Student: What chemical problem does this site pose? The target is a polymerase/histidinol phosphatase N-terminal domain-containing protein from Eubacteriales, and the binder is a 69-residue minibinder.

Target: MNYADLHIHSSYSDGSMTPEEIVDKAKSLGVKSISITDHDSIASQYIIKNDYKDINIISGIELSTEYDDLEIHILGYFIDIKDKNLNETVNRLNKARIERIEEILFKLNKNDIHLTLDELAIDLDSTVIGRSHVANAMVKKGYFDSYKAAFTNFLVKGKPAYVKGFKLNYKDAIKVINNSGGIAVLAHPGQIYKGLAIENIIKDLKFYGLRGVEVYHPSHSREQTNNFYNICKKYKLFITGGSDYHGKECYNENLIGSYGINEALLNKLINFKK

Starting binder: SIDAENDAIVARERAEDTANLASMTQEDQDEFLDTLKGNARNTIAAGGPQAPLARKRLIMYKELEAQFQ

Tutor: The site mixes positive charges (R100, R131, K148, K167), aromatic rings (Y147, F151) and acids (D14, E71), all of which the binder's helices must accommodate. Structures and effects on binding here are all computed, not measured.

Student: The first step combines D7S in helix 1 with K62D in helix 3.

Tutor: Predicted affinity increases, making this the incumbent, the best design so far. Binder position 7 has no steady contact either way, and D62 gives up K62's salt bridge to target E253. The contacts don't explain the gain, and neither substitution can be credited alone.

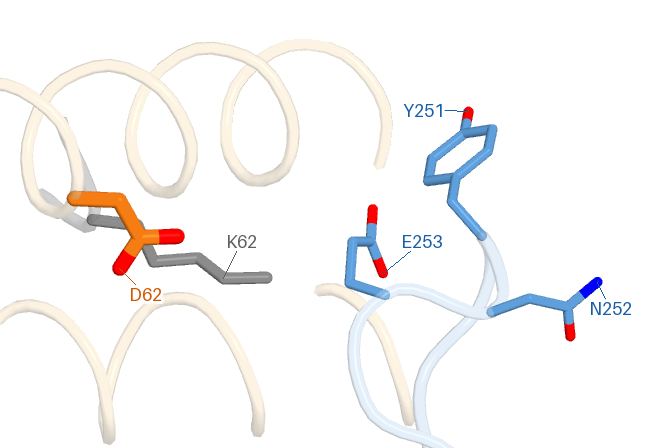
K62D near target Y251, N252 and E253, with the old side chain gray, the new one orange and target residues blue. Dashes in these pictures mark polar contacts in a single prediction; the text goes by what most predictions agree on, which may be fewer bonds.

Student: What about T35M with L36F, in helix 2?

Tutor: The pair is predicted to bind far worse. M35 trades threonine's packing and hydrogen bond with target Y147 for contact with F151, while F36 still lies against Y147 and K148. Binder M24 and F32 each lose a contact, so the added bulk may disturb the fit.

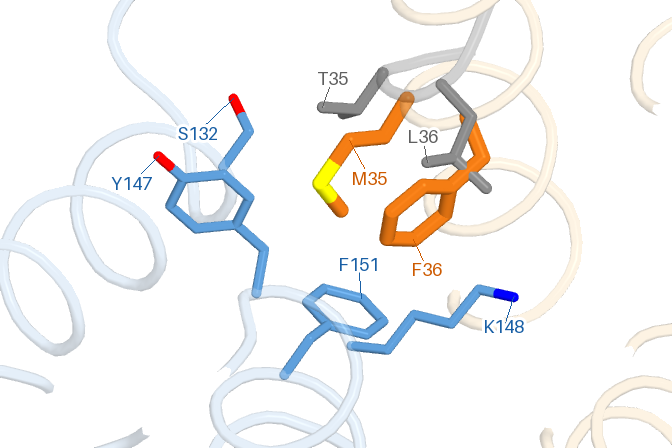
T35M and L36F with target S132, Y147, K148 and F151.

Student: And N20R, in helix 1?

Tutor: Predicted affinity decreases sharply. Arginine keeps asparagine's contact with target T152 but also presses against K148, where the two positive charges probably repel.

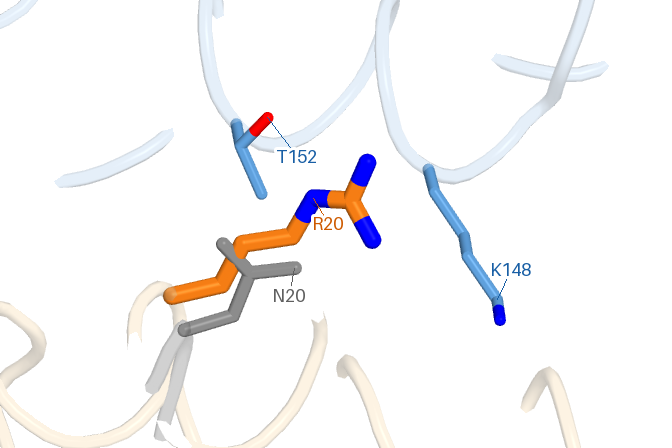
N20R with target K148 and T152.

Student: Next come E27V and T35S.

Tutor: They are predicted to diminish binding greatly, and the binder's placement becomes uncertain. Valine cannot form E27's salt bridge to target K167, and serine lacks threonine's methyl group beside S132 and Y147. Their separate effects are unknown.

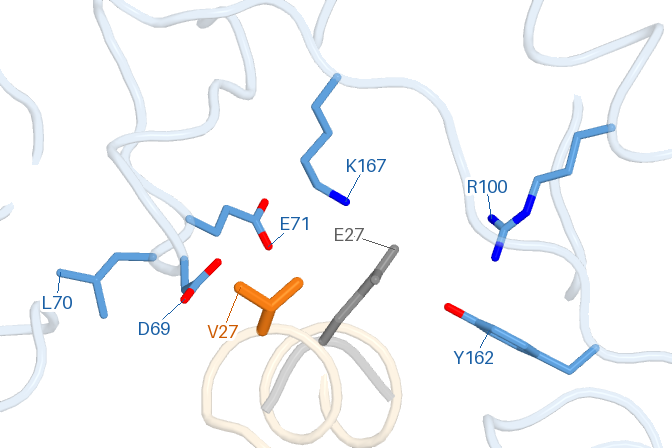
E27V near target E71, R100, Y162 and K167.

Student: What does D28E do in helix 2?

Tutor: It is predicted to bind much worse, with no reliable pose. D28 pairs with target R131, rests against V156 and hydrogen-bonds to the K157 backbone. Glutamate keeps the charge, but its extra carbon probably spoils that geometry.

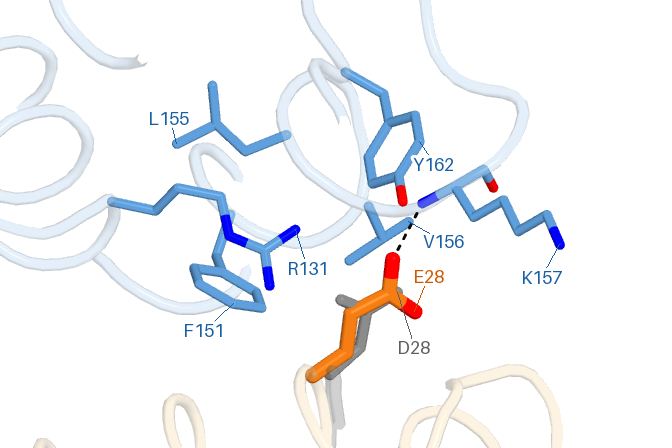
D28E near target R131, V156 and K157.

Student: How does D17S fare, in helix 1?

Tutor: Predicted affinity decreases steeply. D17 forms a salt bridge with target K148, which the neutral serine only grazes. That charge pair appears to be an anchor.

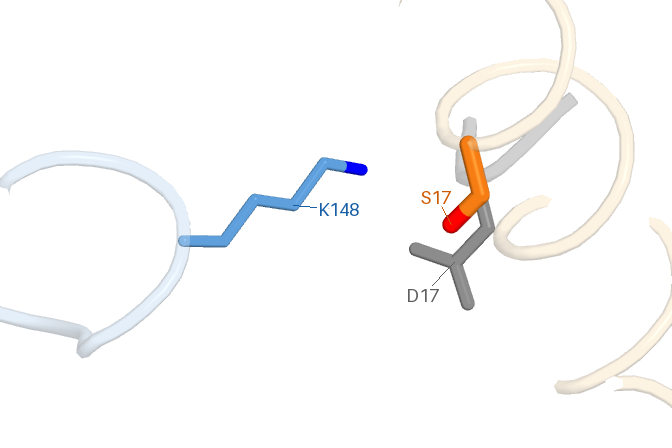
D17S with target K148.

Student: And D28Q together with E31Y?

Tutor: The variant is predicted to bind far worse, and its position is unresolved. Both original acids pair with target R131, and E31 also hydrogen-bonds to its backbone and touches F151. Neutralizing both plausibly leaves that arginine without a partner.

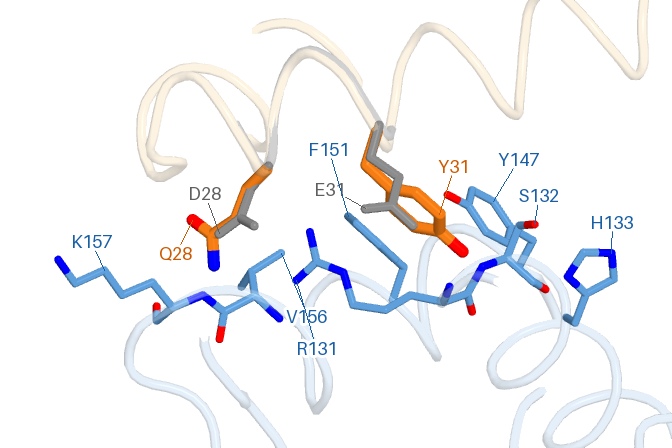
D28Q and E31Y laid onto the earlier design's pose, near target R131, F151, V156 and K157.

Student: What about E31R alone?

Tutor: It is predicted to diminish binding. Arginine retains contact with target F151 but loses the salt bridge, hydrogen bond and packing with R131, while binder F32 slips off Y147. A positive side chain seems poorly suited to this basic patch.

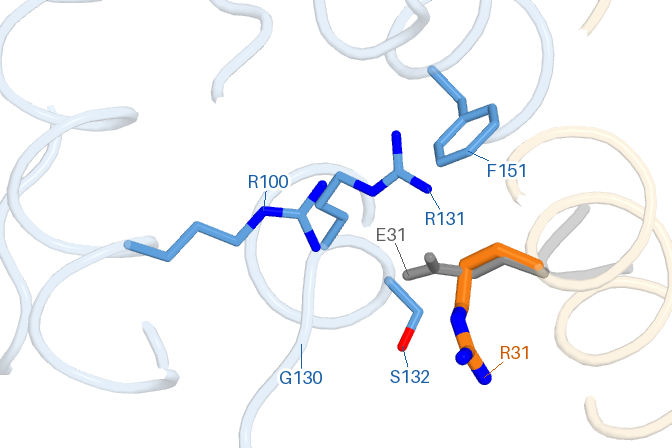
E31R near target R100, R131 and F151.

Student: Next is D34F, in helix 2.

Tutor: This is predicted to boost binding and becomes the incumbent. D34 has no steady contact in the previous incumbent, whereas phenylalanine lies against target D14 and H246. The benefit could come from that packing or from removing an acid near D14.

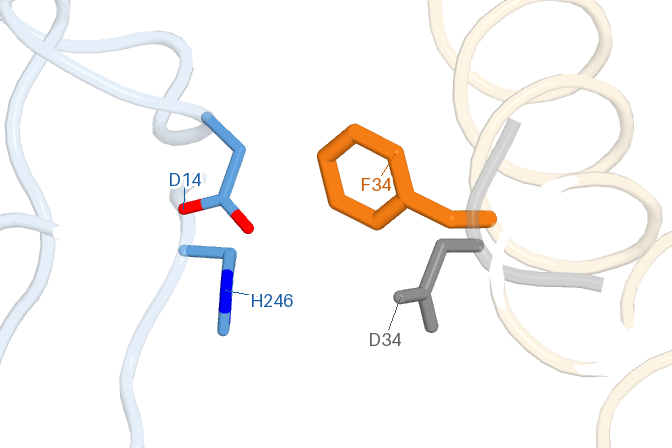
D34F with target D14 and H246.

Student: How about D17R with K37Y?

Tutor: Predicted affinity decreases greatly, and no dependable pose emerges. Binder K37 has no steady contact to lose, while R17 replaces the acid paired with target K148. The charge reversal is the likelier cause, given D17S, but tyrosine may contribute.

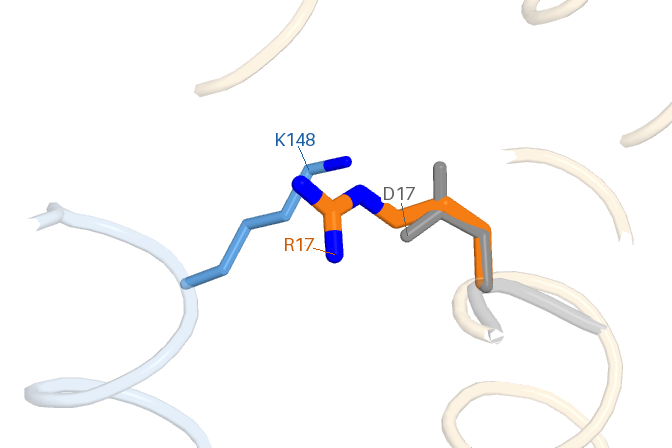
D17R laid onto the earlier design's pose, with target K148.

Student: And N39L, in helix 2?

Tutor: Predicted binding is essentially unchanged, so the incumbent stays. Leucine reaches target Y147, where asparagine has no steady contact, but the added packing brings no evident benefit.

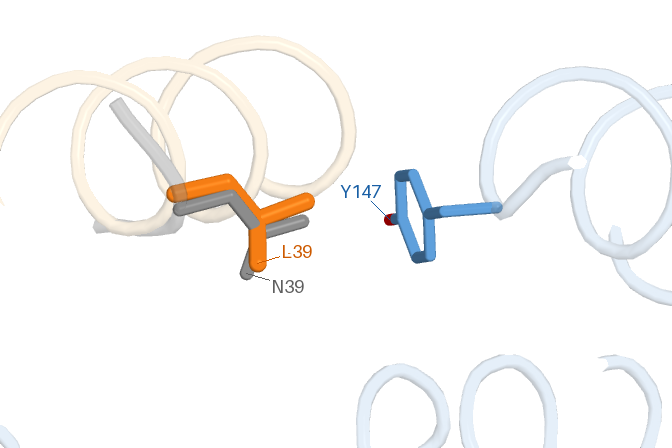
N39L with target Y147.

Student: What about N42R, further along that helix?

Tutor: Predicted affinity holds level, and the substitution is not kept. Neither side chain steadily touches the target, and the contact changes elsewhere have no clear net effect.

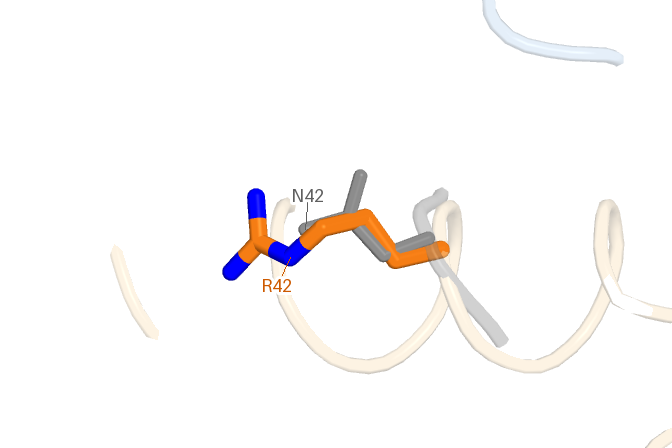
N42R, with no target residue close enough to draw.

Student: What happens with F34K?

Tutor: It is predicted to bind about as well, so F34 stays. Lysine loses target H246 but forms a salt bridge with D14. Elsewhere, binder E27 gains one with R100, while E31 loses its polar bonds to R131. Since both ring and lysine serve, shedding the original acid may be what matters.

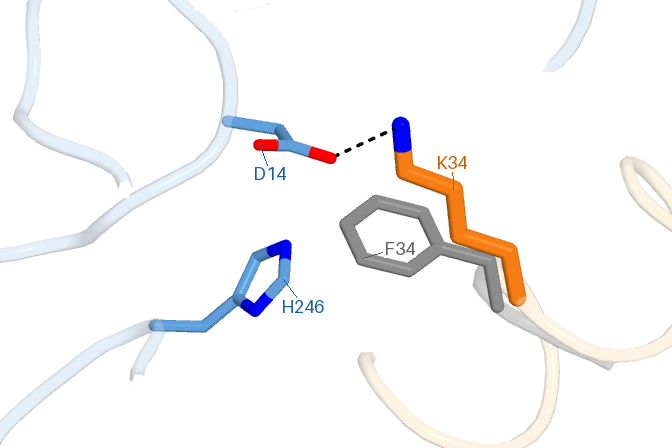
F34K with target D14 and H246.

Student: And E27R combined with D28Q?

Tutor: Together they are predicted to diminish binding severely, leaving the pose uncertain. They remove the acids paired with target K167 and R131 and add a positive charge. Repulsion is plausible, though neither substitution is isolated.

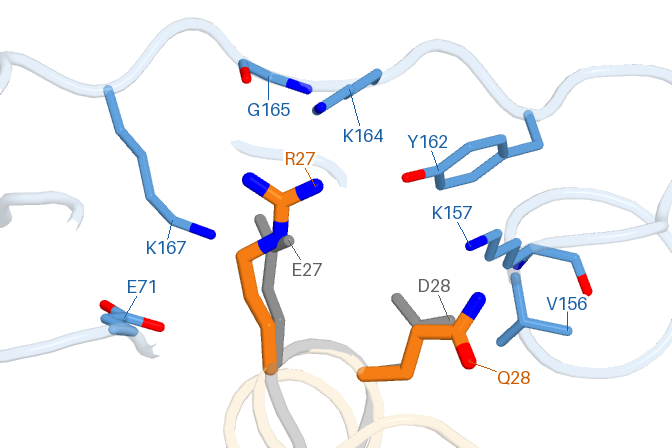
E27R and D28Q laid onto the earlier design's pose, near target V156, K157 and K167.

Student: How does T35G fare?

Tutor: Predicted affinity increases, giving a new incumbent. Glycine gives up threonine's hydrogen bond to target Y147 and only brushes Y147 and S132, and binder F34 loses H246. However, binder E27 and E31 gain salt bridges to R100, and D17 adds packing against K148. Removing the side chain may let helix 2 settle more favorably.

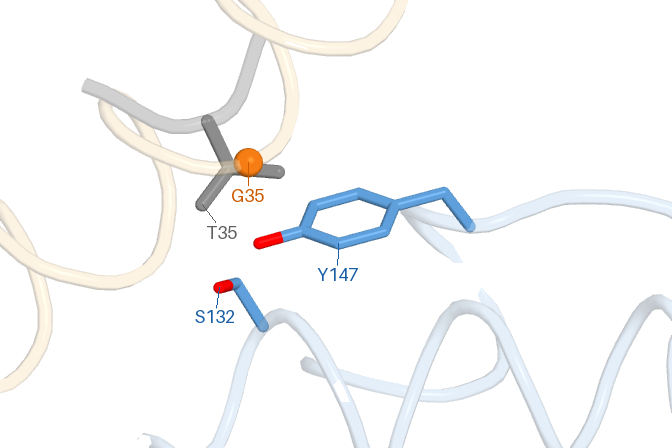
T35G with target S132 and Y147.

Student: And G35V from there?

Tutor: It is predicted to bind worse. Valine packs against target Y147, but both salt bridges to R100 disappear, along with binder E31's hydrogen bond to the R131 backbone. Like threonine, it is branched near the backbone and may prop the helix away.

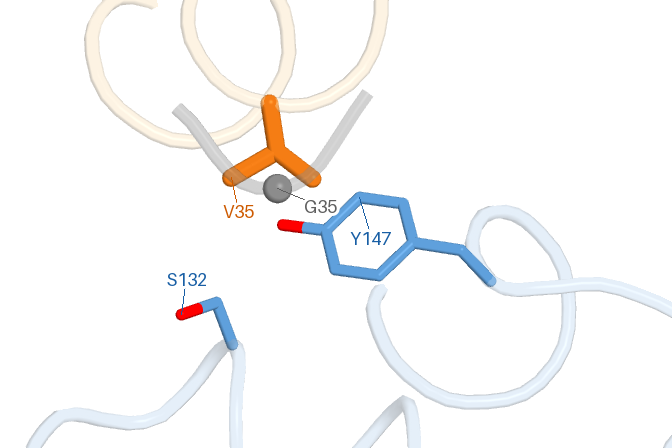
G35V with target S132 and Y147.

Student: Which design comes out best overall?

Tutor: The one carrying D7S, K62D, D34F and T35G. It is predicted to bind far better than the start, with a confidently modelled interface.

Final binder: SIDAENSAIVARERAEDTANLASMTQEDQDEFLFGLKGNARNTIAAGGPQAPLARKRLIMYDELEAQFQ

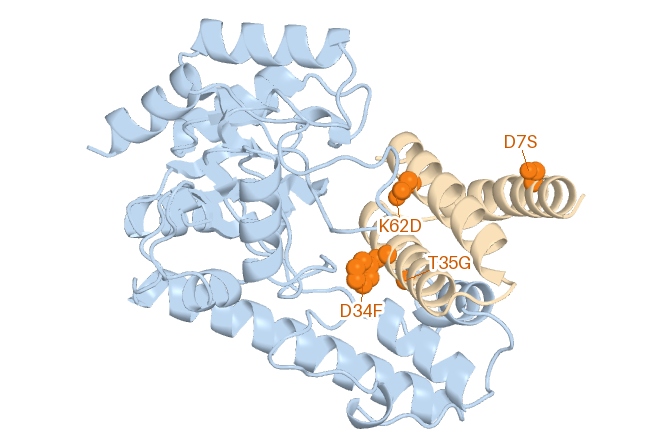
The whole final complex, with the target pale blue, the binder pale orange and side chains that differ from the start as orange spheres.

Student: So what does this target want from a binder?

Tutor: The predictions favor acids facing its positive charges: D17 for target K148, D28 for R131, and E31 for R131 and R100. At binder position 28, the short aspartate is preferred. E27 pairs with R100 and K167, though it is never changed alone.

Binder F32 and L36 supply hydrophobic packing around target Y147 and K148, with F32 also reaching F151 and T152; neither is varied in isolation. Position 35 does best as glycine, and position 34, beside target D14, accepts phenylalanine or lysine.

The predictions argue against arginine at binder positions 20 and 31, losing the acid at 17, lengthening the one at 28, keeping an acid at 34, and placing branched side chains at 35.